Designing a nanobody for the Preu6 carrier domain

The target is the carrier domain of Preu6, a non-reducing polyketide synthase from Preussia isomera.

Target sequence: NDIGPVLKSLISNYTGLIEEDVSEDSPLVDLGLDSLSSVEFASEIGTKFGVTLDADTVGDLTLHSLCQRLSGTSNVVSQKM

Starting nanobody, numbered sequentially along the chain: QVQLVESGGGSVQAGGSLRLSCAASGKRYKINAAGWFRQAPGKEREGVAALLAYEGSTYYADSVKGRFTVSLDNAKNTVYLQMNSLKPEDTALYYCAARVKYRSGFRYESDYDYWGQGTQVTVSA

Co-folded model of the target and the binder:
Amino acid sequence: NDIGPVLKSLISNYTGLIEEDVSEDSPLVDLGLDSLSSVEFASEIGTKFGVTLDADTVGDLTLHSLCQRLSGTSNVVSQKM
Amino acid sequence: QVQLVESGGGSVQAGGSLRLSCAASGKRYKINAAGWFRQAPGKEREGVAALLAYEGSTYYADSVKGRFTVSLDNAKNTVYLQMNSLKPEDTALYYCAARVKYRSGFRYESDYDYWGQGTQVTVSA
């Protein structure tokens, strides 16, 4: 399953940008992910992918790096210990 | 940034209907939360109706439930308030508010970043 489109959609919602403007290599903070959005974004990623993201540093990630980091974990949510 | 322009206000007899529109400029952004607030003379501004687009959640003040409907046309980036069965008590200056970023809160003035100038609705007995 390709997680790129899912991540782009989530970034679009939490930044307010249309998907066409979600650059793959821009830090999320530069796309408009602020401290409040970072908390809710990190929480939703945790729920969808079964991981823990640090809300204080998630803004330094890009769509590209997040895609790479979450590859191979996309089907783990229900199985995560 | 986003600018909001309301239209559709006016005068109407009690029992009538009006539809308010709120067009958002700013092609690069989408609306994730929208709200309508109103202020009658001598009163504090109050929330009337709101929606949270990502989750599809809506909120209505008790005084307008069943009579008012808020909606969003994403293609036009335009928020609507359909007001039916209008009463003189609905007379007020109506403000559109919007937020482009998703957050779960959407019912209070502090949940919104952008505000229109307001459009007057007057309901005669």

Every structure here is a computed model, and every binding outcome is a prediction rather than a measurement.

The first variant, R28V in the nanobody's CDR1, ranks worse than the starting design. R28 forms a salt bridge with the target's D21 and a backbone hydrogen bond with its I18. With valine, the model cannot place the nanobody reliably, plausibly because a short, uncharged side chain has nothing to offer the aspartate.

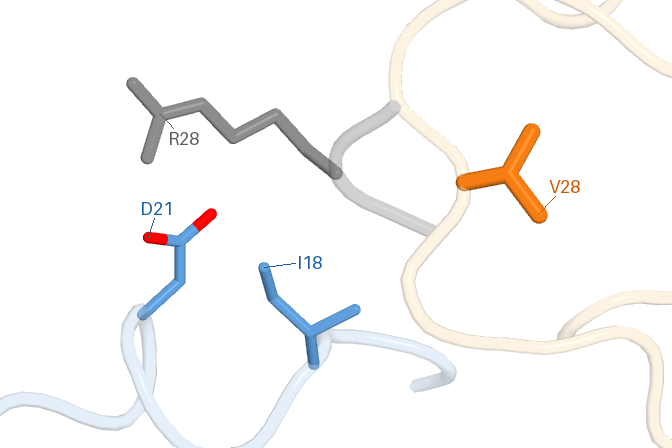
R28V laid onto the earlier pose near target I18 and D21, with the old side chain gray, the new one orange and target residues blue. Only one of the repeated predictions is pictured each time, with dashes for its possible hydrogen bonds; a bond that most other predictions lack is treated as absent in the text.

Pairing N32R in CDR1 with Y54F in CDR2 is predicted to weaken binding. The nanobody's N32 hydrogen-bonds to the backbone of target N13, while Y54 rests against N13 and hydrogen-bonds to target E44. Arginine adds bulk and phenylalanine removes a hydroxyl. Either could be responsible, and the modeled complex is too uncertain to tell.

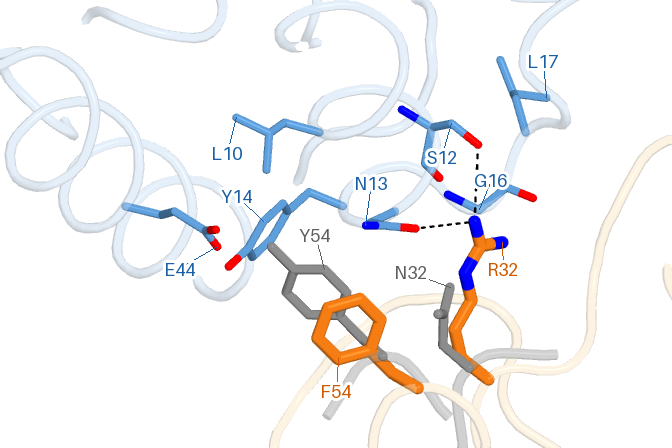
N32R and Y54F near target N13 and E44.

Y29L, in CDR1, leaves the ranking about where it was. Tyrosine lies against the target's loop at G16 and L17, whereas leucine only grazes G16 and I18. The ring seems dispensable, but the starting sequence remains the working design.

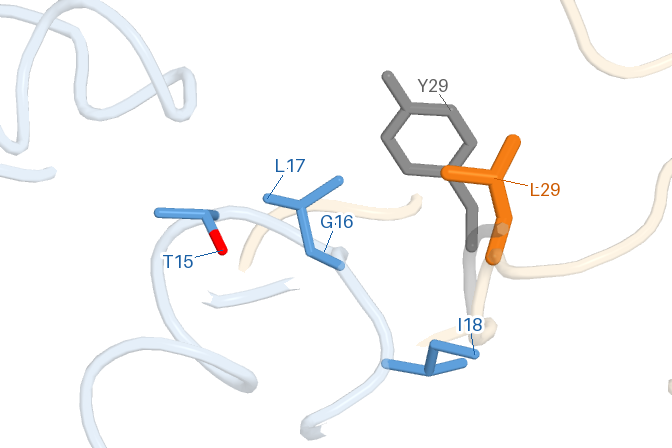
Y29L beside target G16, L17 and I18.

Combining Y29H with Y102F in CDR3 also makes little predicted difference, and neither is kept. H29 still meets target G16. Like the tyrosine, F102 sits against target N13 and Y14 and shares a backbone hydrogen bond with N13, suggesting that the hydroxyl contributes little.

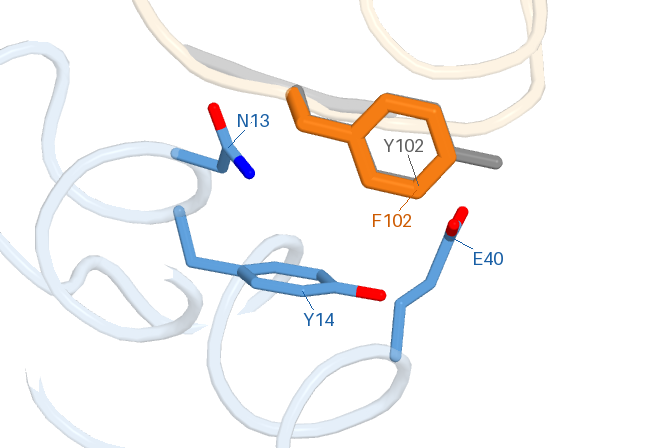
Y102F with target N13, Y14 and E40.

With Y102W, the nanobody is less likely to bind, by the model, and no dependable binding arrangement emerges. The site against target N13 and Y14 accepts tyrosine or phenylalanine, so tryptophan's double ring may simply be too large.

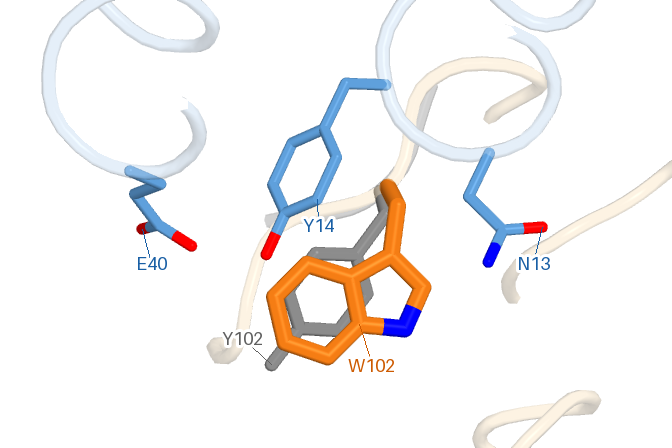
Y102W with target N13, Y14 and E40.

V100T, in CDR3, is predicted to strengthen binding. Valine sits against target G16, while the similarly shaped threonine only brushes N13, T15 and G16. Its hydroxyl may suit these polar surroundings, though no new hydrogen bond accounts for the gain. T100 joins the working design.

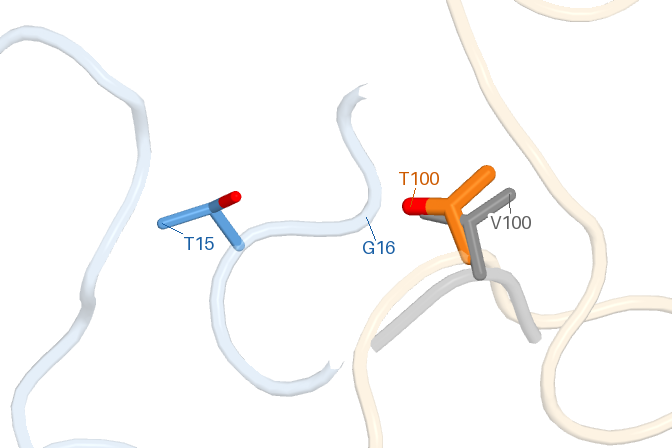
V100T next to target T15 and G16.

Y29H together with the CDR3 mutation R103S ranks worse. H29 preserves the contact with target L17, but S103 gives up arginine's packing against L36 and only skims E40. The nanobody's K101 also loses packing against target G32. Since histidine was tolerated earlier, losing the long arginine is the likelier cause, though it is not tested alone.

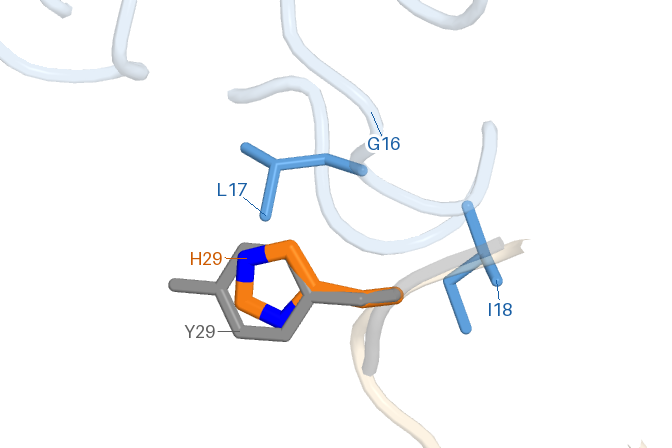
Y29H beside target G16, L17 and I18.

A variant carrying A33S in CDR1 and Y54K is more likely to bind, by the model. K54 keeps tyrosine's contact with target N13 and replaces its hydrogen bond to E44 with a salt bridge. Position 33 has no lasting target contact before or after. Charge pairing is a reasonable explanation, but the mutations are not separated, and both are carried forward.

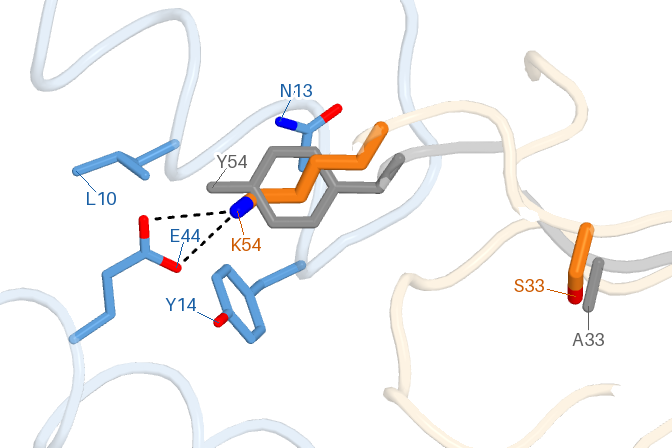
Y54K and A33S near target N13, Y14 and E44.

G105Y, in CDR3, has no clear effect on the ranking. Neither glycine nor tyrosine engages the target consistently, so the added ring appears to go unused and is left out.

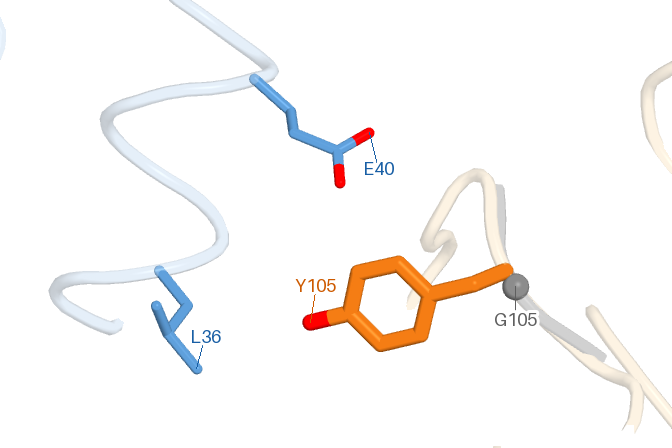
G105Y with target L36 and E40.

Predicted binding weakens sharply with K27M in CDR1 and T100Q. Lysine's faint contact with target I18 disappears, while Q100 brushes N13 and G16 much as threonine does. The larger changes are in CDR1: R28 trades its backbone hydrogen bond with I18 for packing, Y29 loses target L17, and K30 stops packing against target S12. Either mutation might be displacing this loop.

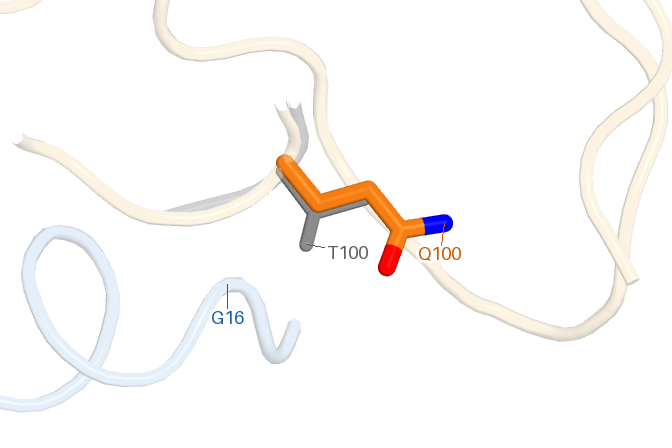
T100Q next to target G16.

Y108E with Y112F ranks about the same as the working design, which stays unchanged. Neither CDR3 position holds a contact with the target before or after, which may be why even a new negative charge is tolerated.

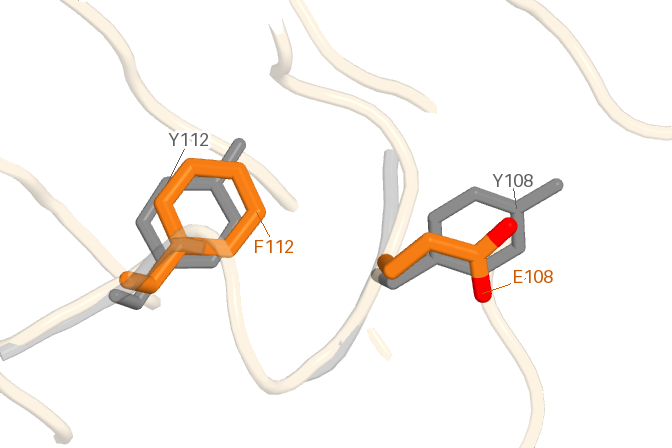
Y108E and Y112F, with no target residue close enough to draw.

L52N in CDR2 plus S104K in CDR3 ranks better, and both enter the working design. Position 52 has no persistent target contact, and K104, like serine, only grazes target E40. A positive charge near that glutamate could help, but no salt bridge appears, and the contacts do not reveal which mutation matters.

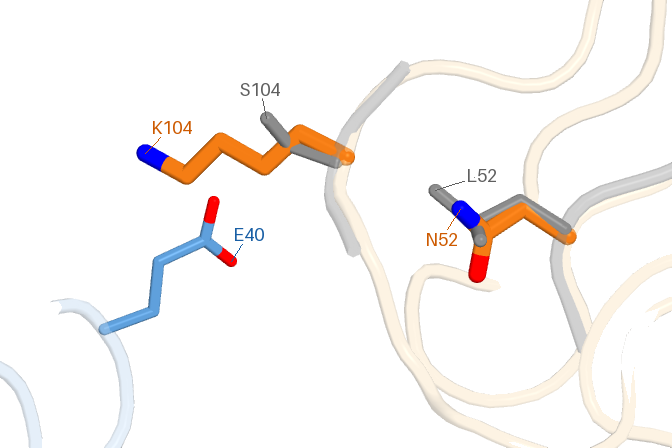
S104K and L52N with target E40.

The CDR1 pair K27I and K30H is predicted to weaken binding. Position 27 stays in light contact with target I18. K30 packs against and hydrogen-bonds to both S12 and N13 of the target. Histidine keeps a bond to S12 and the backbone bond to G16, but exchanges N13 for contacts with L17 and I18. Losing N13 may be the cost, though the variant also removes two positive charges facing an acidic target.

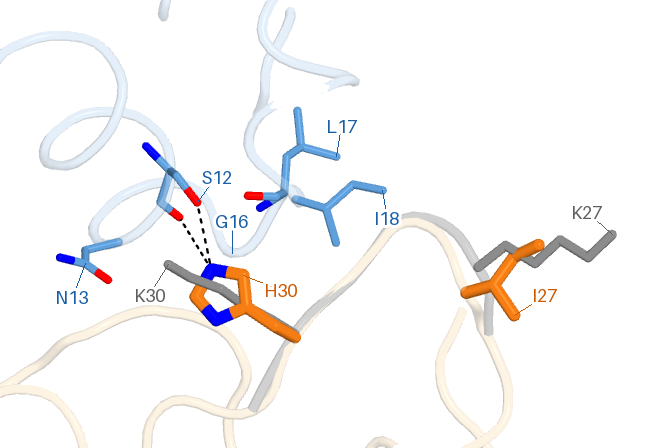
K30H and K27I along target S12, N13, G16, L17 and I18.

N32T alone ranks far worse. Asparagine's hydrogen bond to the backbone of target N13 dwindles to a slight touch, and R28 loses its packing against target L17. Threonine is polar too, but its shorter, branched side chain probably cannot put a donor where the amide sits.

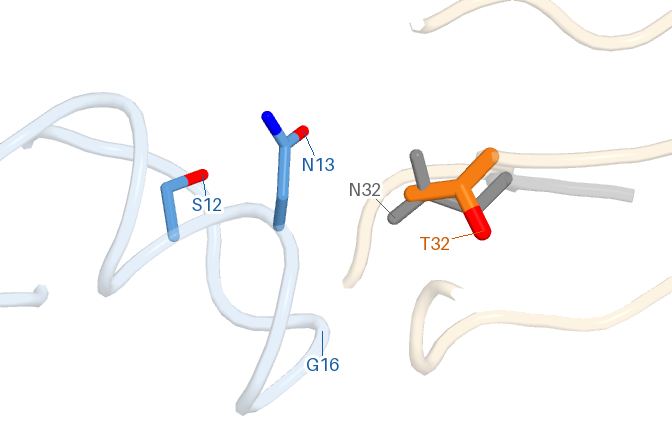
N32T near target S12, N13 and G16.

Y29I with Y102N makes binding much less likely, by the model, which finds no convincing placement for the nanobody. Both rings are gone, one from target G16 and L17, the other from N13 and Y14. Position 29 has tolerated leucine, so suspicion falls on the small, polar N102, although isoleucine's branching could also matter.

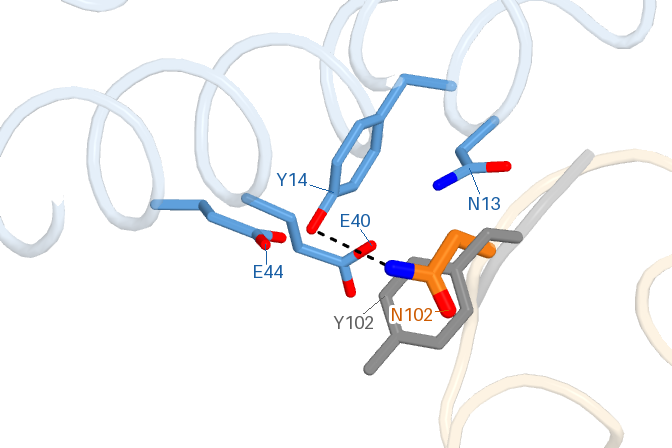
Y102N with target N13, Y14, E40 and E44.

Y29F with Y102R ranks far worse. R102 retains tyrosine's contacts and even adds a salt bridge to target E44, while K104 gains contacts with target E40. However, F29 leaves target G16 and L17 and merely grazes I18, R28 loses its backbone bond to I18, and K30 stops packing against N13. The new interactions seem not to compensate for a looser CDR1, whichever mutation causes it.

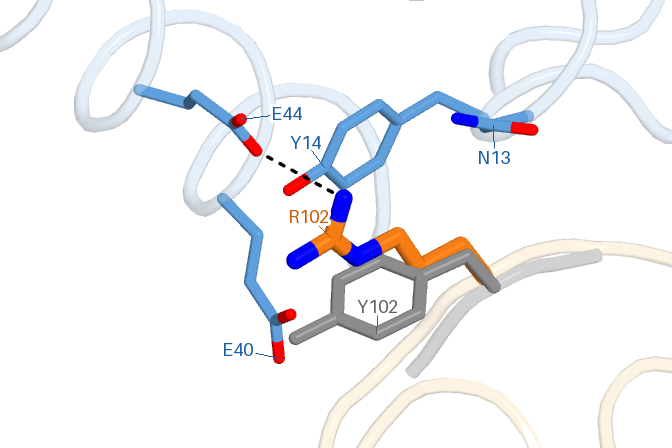
Y102R with target N13, Y14, E40 and E44.

The best design overall carries A33S, L52N, Y54K, V100T and S104K. It ranks far better than the start, and the model is confident in its interface.

Final sequence: QVQLVESGGGSVQAGGSLRLSCAASGKRYKINSAGWFRQAPGKEREGVAALNAKEGSTYYADSVKGRFTVSLDNAKNTVYLQMNSLKPEDTALYYCAARTKYRKGFRYESDYDYWGQGTQVTVSA

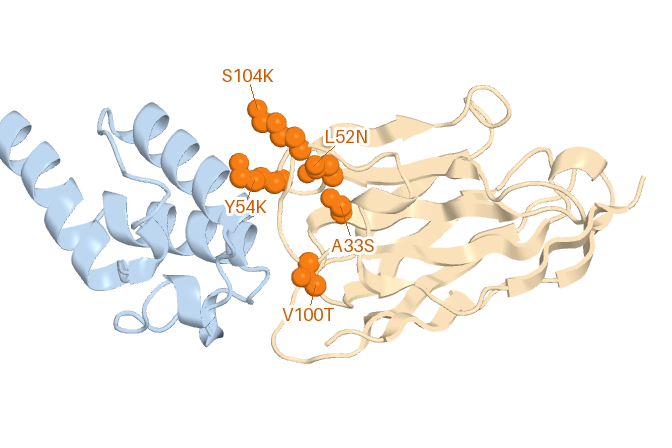
The final complex, with the target pale blue, the nanobody pale orange and side chains that differ from the start as orange spheres.

The predictions favor a binder that holds the target's S12 to I18 stretch, especially N13, through precise hydrogen bonds. On the nanobody, that means keeping N32, K30 and the backbone of R28 in place, with a tyrosine or phenylalanine ring at 102 against target N13 and Y14. Threonine is preferred to valine at 100, while position 29 accepts tyrosine, leucine or histidine.

Around that core, the model favors long, positive side chains facing the target's acidic residues: R28 with D21, K54 with E44, and K101 and R103 with D34, the latter also lying against L36. The predictions argue against shortening R28 or N32, enlarging the ring at 102, and accepting a new salt bridge at the expense of CDR1's hydrogen bonds.